Designing a minibinder for a Bacteroidota receiver domain

A lysine stands beside a patch of leucines and prolines on the target, a response regulator receiver domain-containing protein from Bacteroidota, of which the sequence here may be a single domain. Facing it is a helical minibinder of 64 residues. The structures and the shifts in binding are all a model's predictions, not measurements.

Target: MKKVLLIEDDAPLCLLLEKILKNTCEIFIINDGMEAWSWLTDGNTPDLIISDLKLPNLDGIELLENLSNSGLFTNIPVIVLSGYEDGSKRRRCLELGAFTYLLKPFDPQSLVTEVDRALAFRKENLLVN

Starting binder: MSEIIKQLIAYGRRLAKQYLDPEIKKEFNKRLDYYENNPDSEDAEDELLDILMEIQKEIYKARQ

In silico complex, binder last:
């Protein structure tokens, strides 16, 4: 079963996302951006990252910057799930290599669809490389 | 009432207040009221998550 790192500090949203994705993937939850970065740099490799932008200690844009500056994480798709409707934040995330940017509140089926797309992208990239 | 049950109810109320038409909001608030008054009911967490999923779907339909 595919492993997803969920970086989200809102506990009810974490539970909702686990319920929505329970038949798709295994979810590992970290609620702090710096802890998520440390977990990744400790050699843990998820198949997909879902990240909020508003996070304590290291925000999601800073996390994306760290991921984009390191060659170790280039094949891991990142879905940004954000409450910011600001087009500049969306553009910045996509420039930094985010697979897609979804707004909260989200359609549960659309989220499942994007997760499936991202996991398929990951699998195809691993086969080519 | 457990902290997570309070958080689930509060989240549902915020979404309903911010995004739903008054009649739809009223119906969801009735369902949330039940769990606010019965927080120890069997499967309260899972039922509240079902309500949250329904609220999300209603918001998406309204954006269409």
């Amino acid at each position: 079963m595919k492993k997803v790192l969920l970086i989200e500090d809102d506990a009810p949203l974490c539970l909702l996302l686990e319920k929505i994705l329970k038949n798709t993937c295994e979810i590992f939850i970290i609620n702090d951006g710096m802890e998520a970065w440390s977990w990744l740099t400790d050699g843990n490799t998820p198949d997909l990252i879902i990240s909020d932008l508003k996070l304590p200690n290291l925000d999601g844009i800073e996390l994306l910057e760290n991921l984009s500056n390191s060659g170790l994480f280039t094949n891991i798709p990142v879905i940004v799930l954000s409450g910011y409707e600001d087009g500049s934040k969306r553009r910045r995330c996509l420039e930094l290599g985010a697979f897609t940017y979804l707004l909260k509140p989200f359609d549960p089926q659309s989220l499942v669809t994007e997760v499936d797309r991202a996991l398929a992208f990951r699998k195809e990239n691993l086969l080519v490389n | 009432m457990s902290e997570i049950i309070k958080q689930l109810i509060a989240y549902g109320r915020r979404l309903a207040k911010q995004y739903l038409d008054p009649e739809i909001k009223k119906e969801f608030n009735k369902r949330l009221d039940y769990y606010e008054n019965n927080p120890d009911s069997e499967d309260a967490e899972d039922e509240l998550l079902d309500i949250l999923m329904e609220i999300q779907k209603e918001i998406y339909k309204a954006r269409q």

The binder's first helix rests on target Pro12 and Leu15. Its third helix runs past the target's lysine, Lys19, across Leu16 and Ile20, to the stretch from Pro105 to Pro108. Each mutant is made from, and compared with, the template, meaning the best design so far.

Is I59V a favourable change for binding the target? It is predicted to be neither favourable nor harmful. In the binder's third helix, valine reaches target Pro105 as isoleucine does, so the extra carbon seems dispensable. The template keeps Ile59.

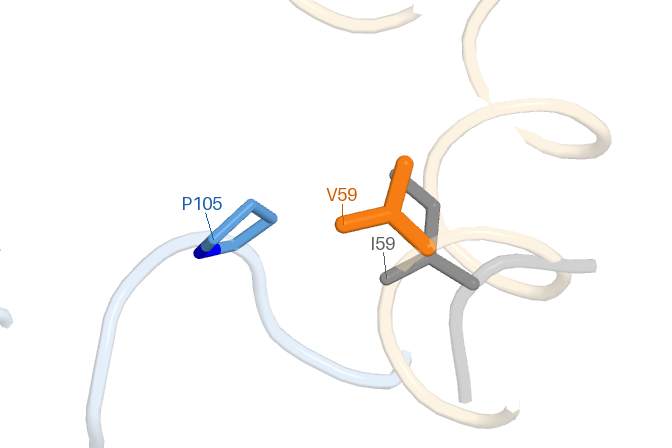
I59V beside target Pro105, with the old side chain in gray, the new one in orange and the target in blue. The close-ups each come from a single predicted structure, whose polar contacts are dashed; the text follows the consensus of the predictions, so the two can differ.

In the model, does A44D tighten or loosen the complex? Neither; the modelled complex holds about as well. This third-helix position makes no steady target contact with either side chain. Binder Met53 loses touch with target Leu16 at no evident cost, and the template stands.

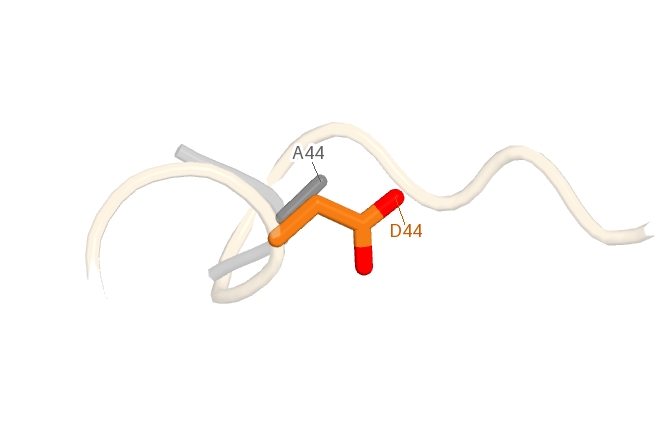
A44D, with no target residue near enough to draw.

What happens to binding in the L8F mutant? It is predicted to go down. Leu8, in the binder's first helix, lies against target Pro12, whereas phenylalanine meets target Leu15, and binder Asp46 loses its salt bridge to target Lys19. The ring may be too bulky to preserve the original fit.

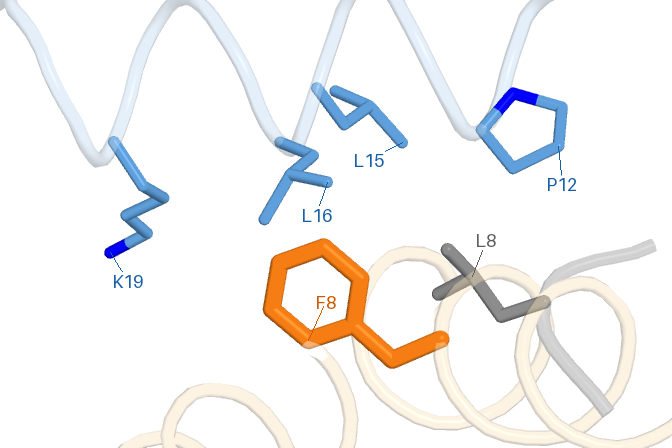
L8F with target Pro12, Leu15, Leu16 and Lys19.

Is D46V neutral as far as binding goes? No, it is computed to be detrimental. Asp46, in the binder's third helix, pairs with the positive charge of target Lys19, while valine finds no lasting partner. Losing that salt bridge is the likely cost, although binder Met53 also replaces Lys57 against target Pro108.

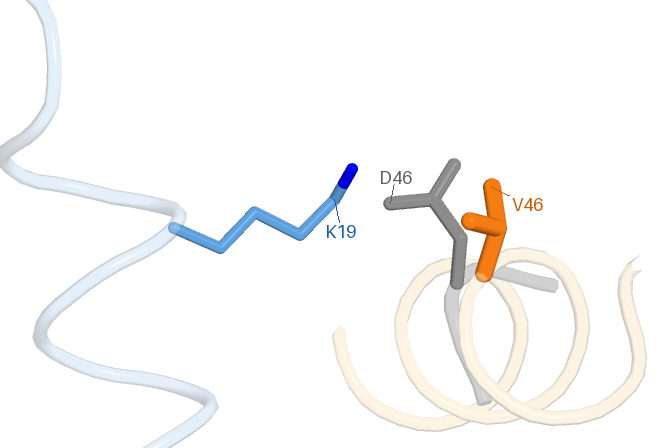
D46V with target Lys19.

What consequence does R63K have for binding? Essentially none is predicted. Arg63, at the end of the binder's third helix, donates a hydrogen bond to the backbone of target Pro105, which lysine only grazes. That bond appears to add little, and the template is unchanged.

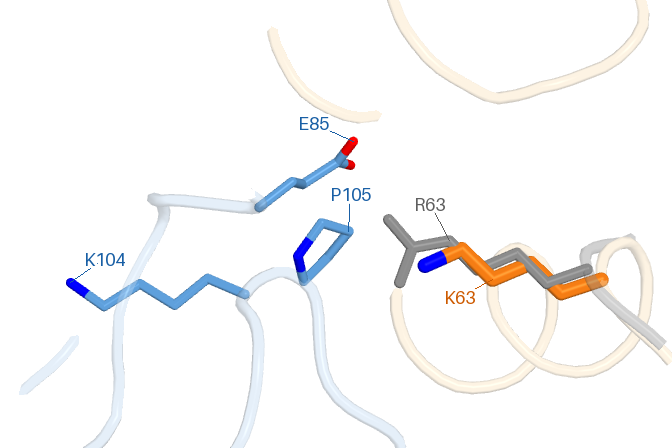
R63K with target Glu85, Lys104 and Pro105.

Would you expect Q7E, D46K and K57Y together to help the binder engage? No, they are expected to hinder it. In the first helix, binder Glu7 keeps glutamine's contact with target Pro12. In the third, Lys46 forfeits the bridge to target Lys19, Tyr57 leaves target Pro108, and Leu52 slips off target Leu16. The lost bridge echoes D46V, but the blame cannot be assigned to one change.

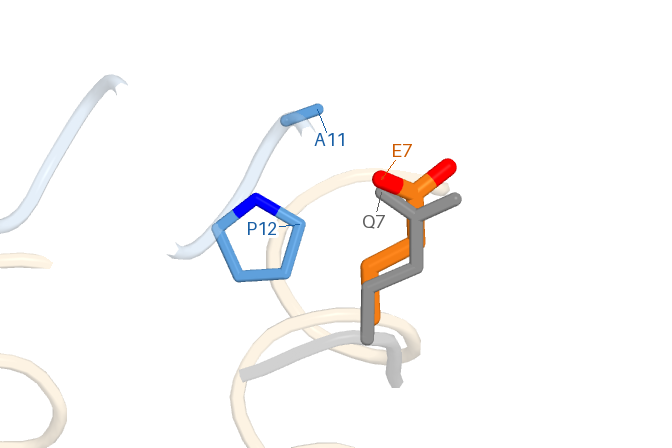
Q7E with target Ala11 and Pro12.

Could you say whether Y11L is favourable? The prediction is that it is unfavourable. Tyr11, in the binder's first helix, sits against target Pro12, and leucine scarcely reaches it. Aromatic rings stack well on proline, which probably explains the preference.

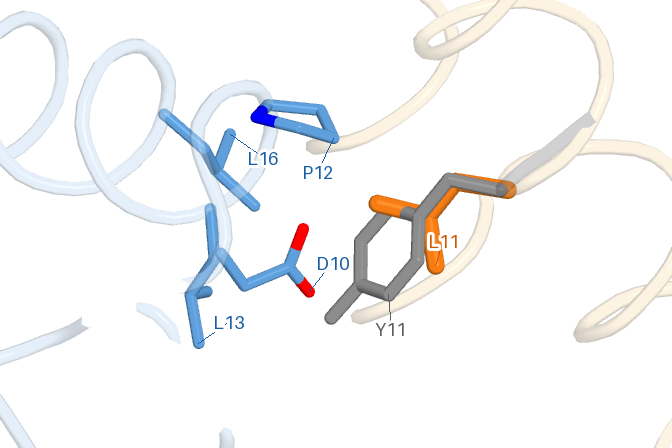
Y11L with target Asp10, Pro12, Leu13 and Leu16.

Do L49E and I59T, both in the third helix, tighten or loosen the modelled complex? They loosen it. Binder Leu49 covers target Leu15, Leu16 and Lys19; glutamate forms a salt bridge with the lysine but abandons both leucines, and binder Leu52 also loses target Leu16. Binder Thr59 still meets target Pro105. New contacts elsewhere with target Phe106 and Pro108 apparently cannot make up for uncovering the leucines.

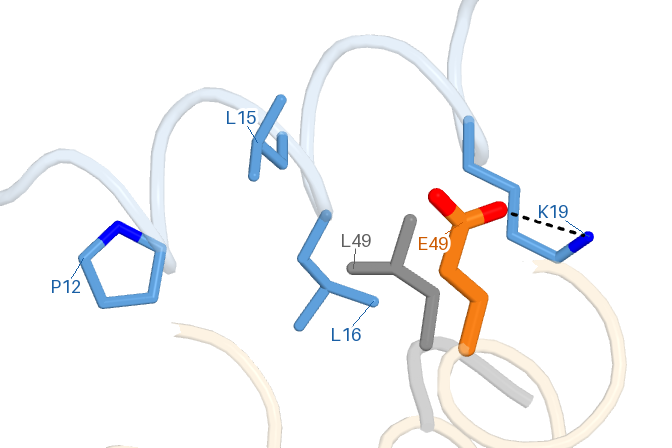
L49E with target Pro12, Leu15, Leu16 and Lys19.

What happens to binding with L8I and A16P? It is predicted to rise sharply, and this mutant replaces the starting design as the template. Ile8 keeps the first helix on target Pro12. In the following binder loop, Pro16 reaches target Pro105, where alanine had no steady contact. Binder Tyr11 spreads onto target Asp10 and Leu13, and binder Met53 gains target Pro108, while binder Tyr19 and Gln56 release target Pro105 and Leu16, respectively. Proline may both stiffen the loop and add nonpolar surface, but neither change is tested alone.

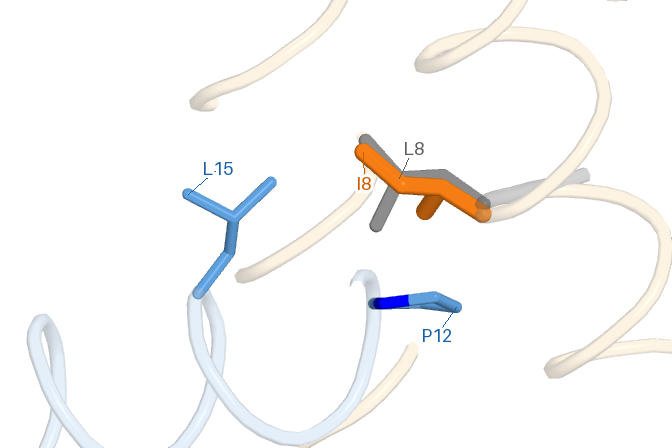
L8I with target Pro12 and Leu15.

Is the third-helix pair L49V and Y60R neutral? No, it is computed to be severely detrimental. Binder Val49 retains leucine's partners, target Leu15, Leu16 and Lys19, and binder Arg60 touches target Phe106 as well as tyrosine's partner, Asp107. Other contacts appear too, though binder Leu52 loses target Leu16. Valine may be too short for a snug fit, but the contacts hardly explain so large a drop.

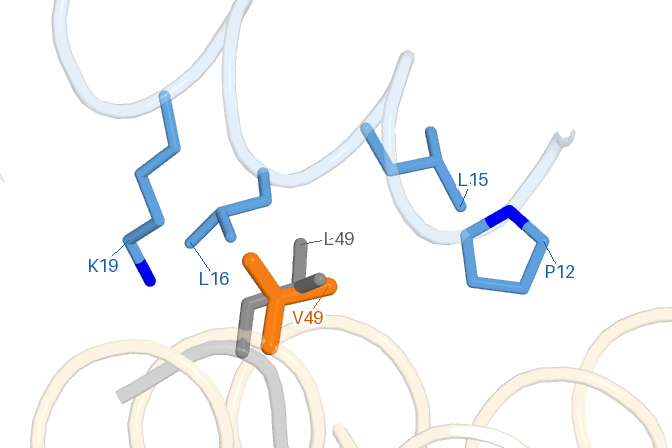
L49V with target Pro12, Leu15, Leu16 and Lys19.

What does K17L do to binding? Predicted binding is about the same. Neither side chain at this binder loop position steadily touches the target, and the template keeps its lysine.

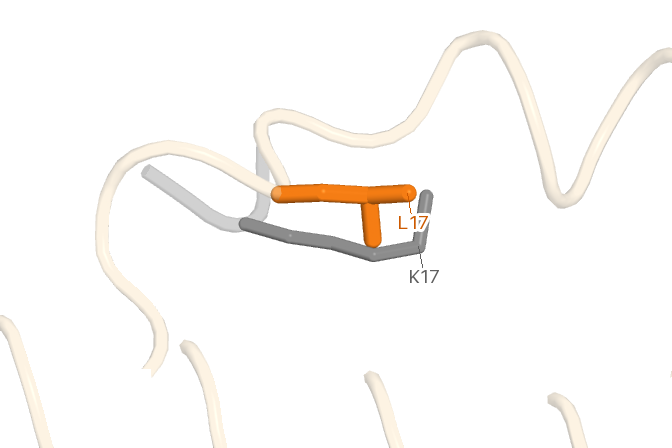
K17L, with no target residue near enough to draw.

Would you expect D50L to help? No, modelled engagement seems unaffected. Asp50, in the binder's third helix, forms a salt bridge with target Lys19, and leucine leans on that residue instead. Lysine's hydrocarbon stem may make this an even trade. The template retains Asp50.

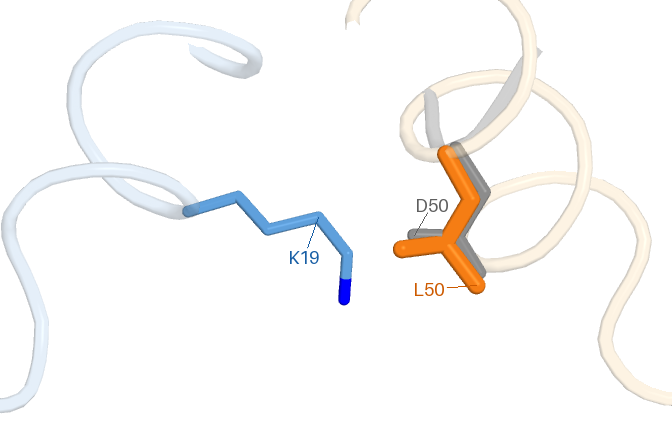
D50L with target Lys19.

Is M53I a favourable change? Yes, it is predicted to be, and it joins the template. In the binder's third helix, both side chains touch target Leu16, Lys19, Ile20 and Pro108, so the contacts do not explain the gain. Perhaps the less flexible isoleucine gives up less freedom on settling into this hydrophobic patch.

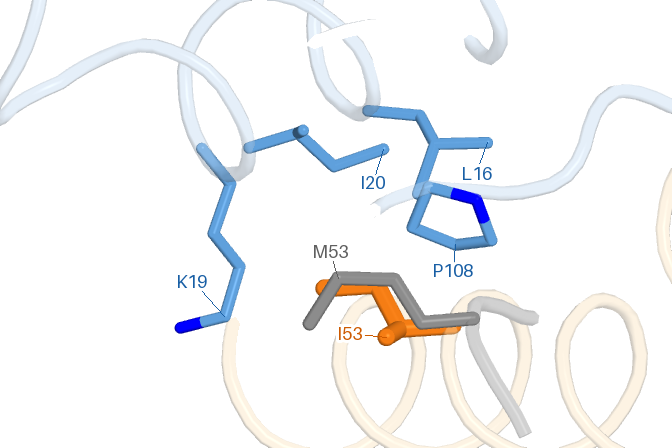
M53I with target Leu16, Lys19, Ile20 and Pro108.

In the model, does L49F tighten or loosen the complex? It loosens it greatly. Phenylalanine meets target Leu15, Leu16 and Lys19 just as leucine does, but binder Ile8 comes away from target Pro12. A ring on the third helix may wedge the first away from the target.

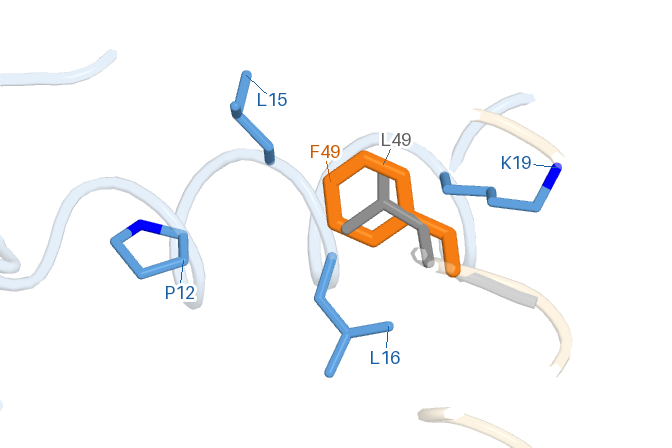
L49F with target Pro12, Leu15, Leu16 and Lys19.

What happens to binding with N37A and K57Q? It is expected to stay put, and neither change is kept. Binder position 37, in the second helix, has no steady target contact either way. In the third helix, Gln57 rests on target Pro108 as lysine does, suggesting that the charge is unnecessary.

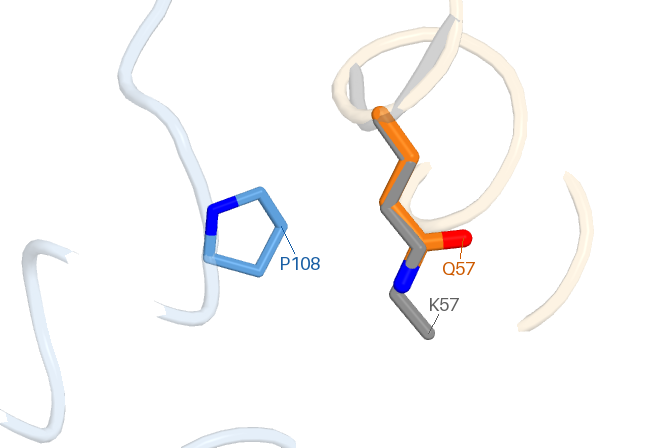
K57Q with target Pro108.

Are I8Y and I59R neutral together? No, they are predicted to be highly detrimental. The isoleucines, in the binder's first and third helices, sit on target Pro12 and Pro105, respectively. The mutant cannot be placed reliably on the target, so its contacts are unknown. Crowding at position 8 would agree with L8F, though a long, charged arginine could also contribute.

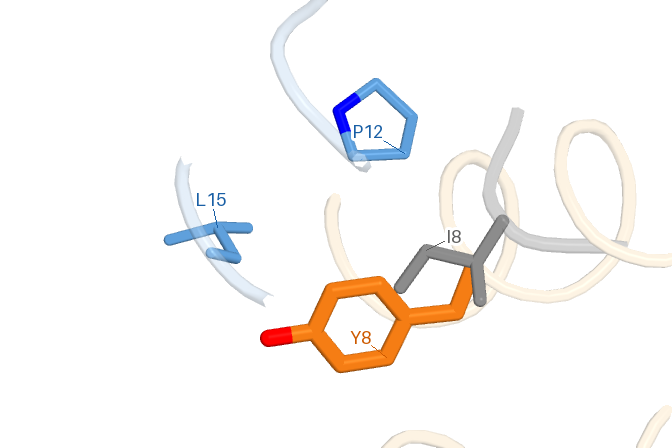
I8Y with target Pro12 and Leu15.

What consequence do K6R, Q56L and Y60A have? Predicted binding becomes stronger, and all three enter the template. Binder position 6, in the first helix, makes no steady target contact before or after. In the third helix, Leu56 keeps glutamine's contacts with target Pro105 and Pro108, and exchanges a hydrogen bond to the backbone of target Phe106 for packing against that residue. Binder Ala60 touches target Asp107 as tyrosine did, while binder Ile53 loses target Pro108. Leucine plausibly suits these nonpolar rings, but its share of the gain is not isolated.

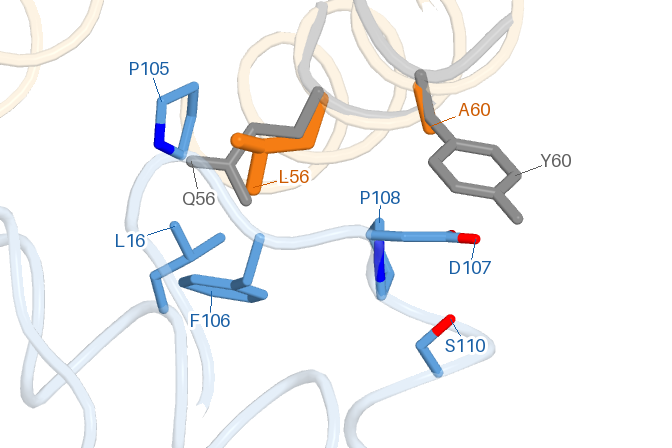
Q56L and Y60A with target Leu16, Pro105, Phe106, Asp107, Pro108 and Ser110.

This mutant is the best design overall. It carries K6R, L8I, A16P, M53I, Q56L and Y60A, and is predicted to bind far better than the start, with a confidently modelled interface.

Final binder: MSEIIRQIIAYGRRLPKQYLDPEIKKEFNKRLDYYENNPDSEDAEDELLDILIEILKEIAKARQ

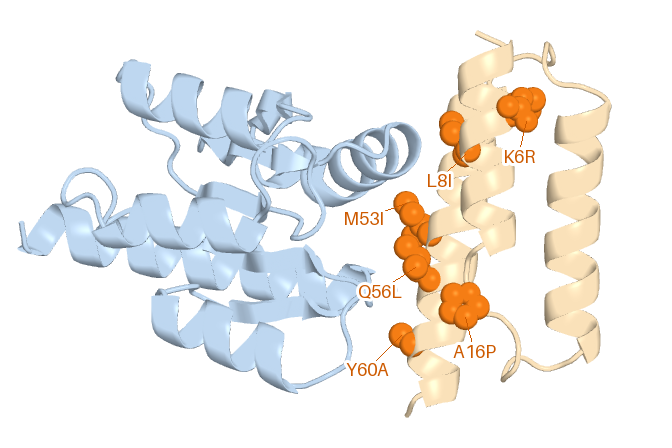
The final complex, with the target in pale blue, the binder in pale orange and the changed side chains as orange spheres.

The predictions favor closely fitted aliphatic side chains over target Leu15, Leu16 and Ile20, supplied by binder Leu49, Leu52 and Ile53. Around target Pro12, they favor an aromatic residue at binder position 11 and a compact branched one at 8. Along target Pro105 to Pro108, the best design offers nonpolar Pro16 and Leu56, though these, like Ile8, arrive alongside other changes. Target Lys19 appears to want an acidic partner at binder position 46, while position 50 also accepts leucine.

Binder positions 57, 59 and 63 tolerate modest substitutions in the model. The changes to avoid, on these predictions, are rings at position 8, trading Tyr11 for leucine, removing the acid at 46, and making Leu49 larger or, judging from the double mutants, smaller or charged.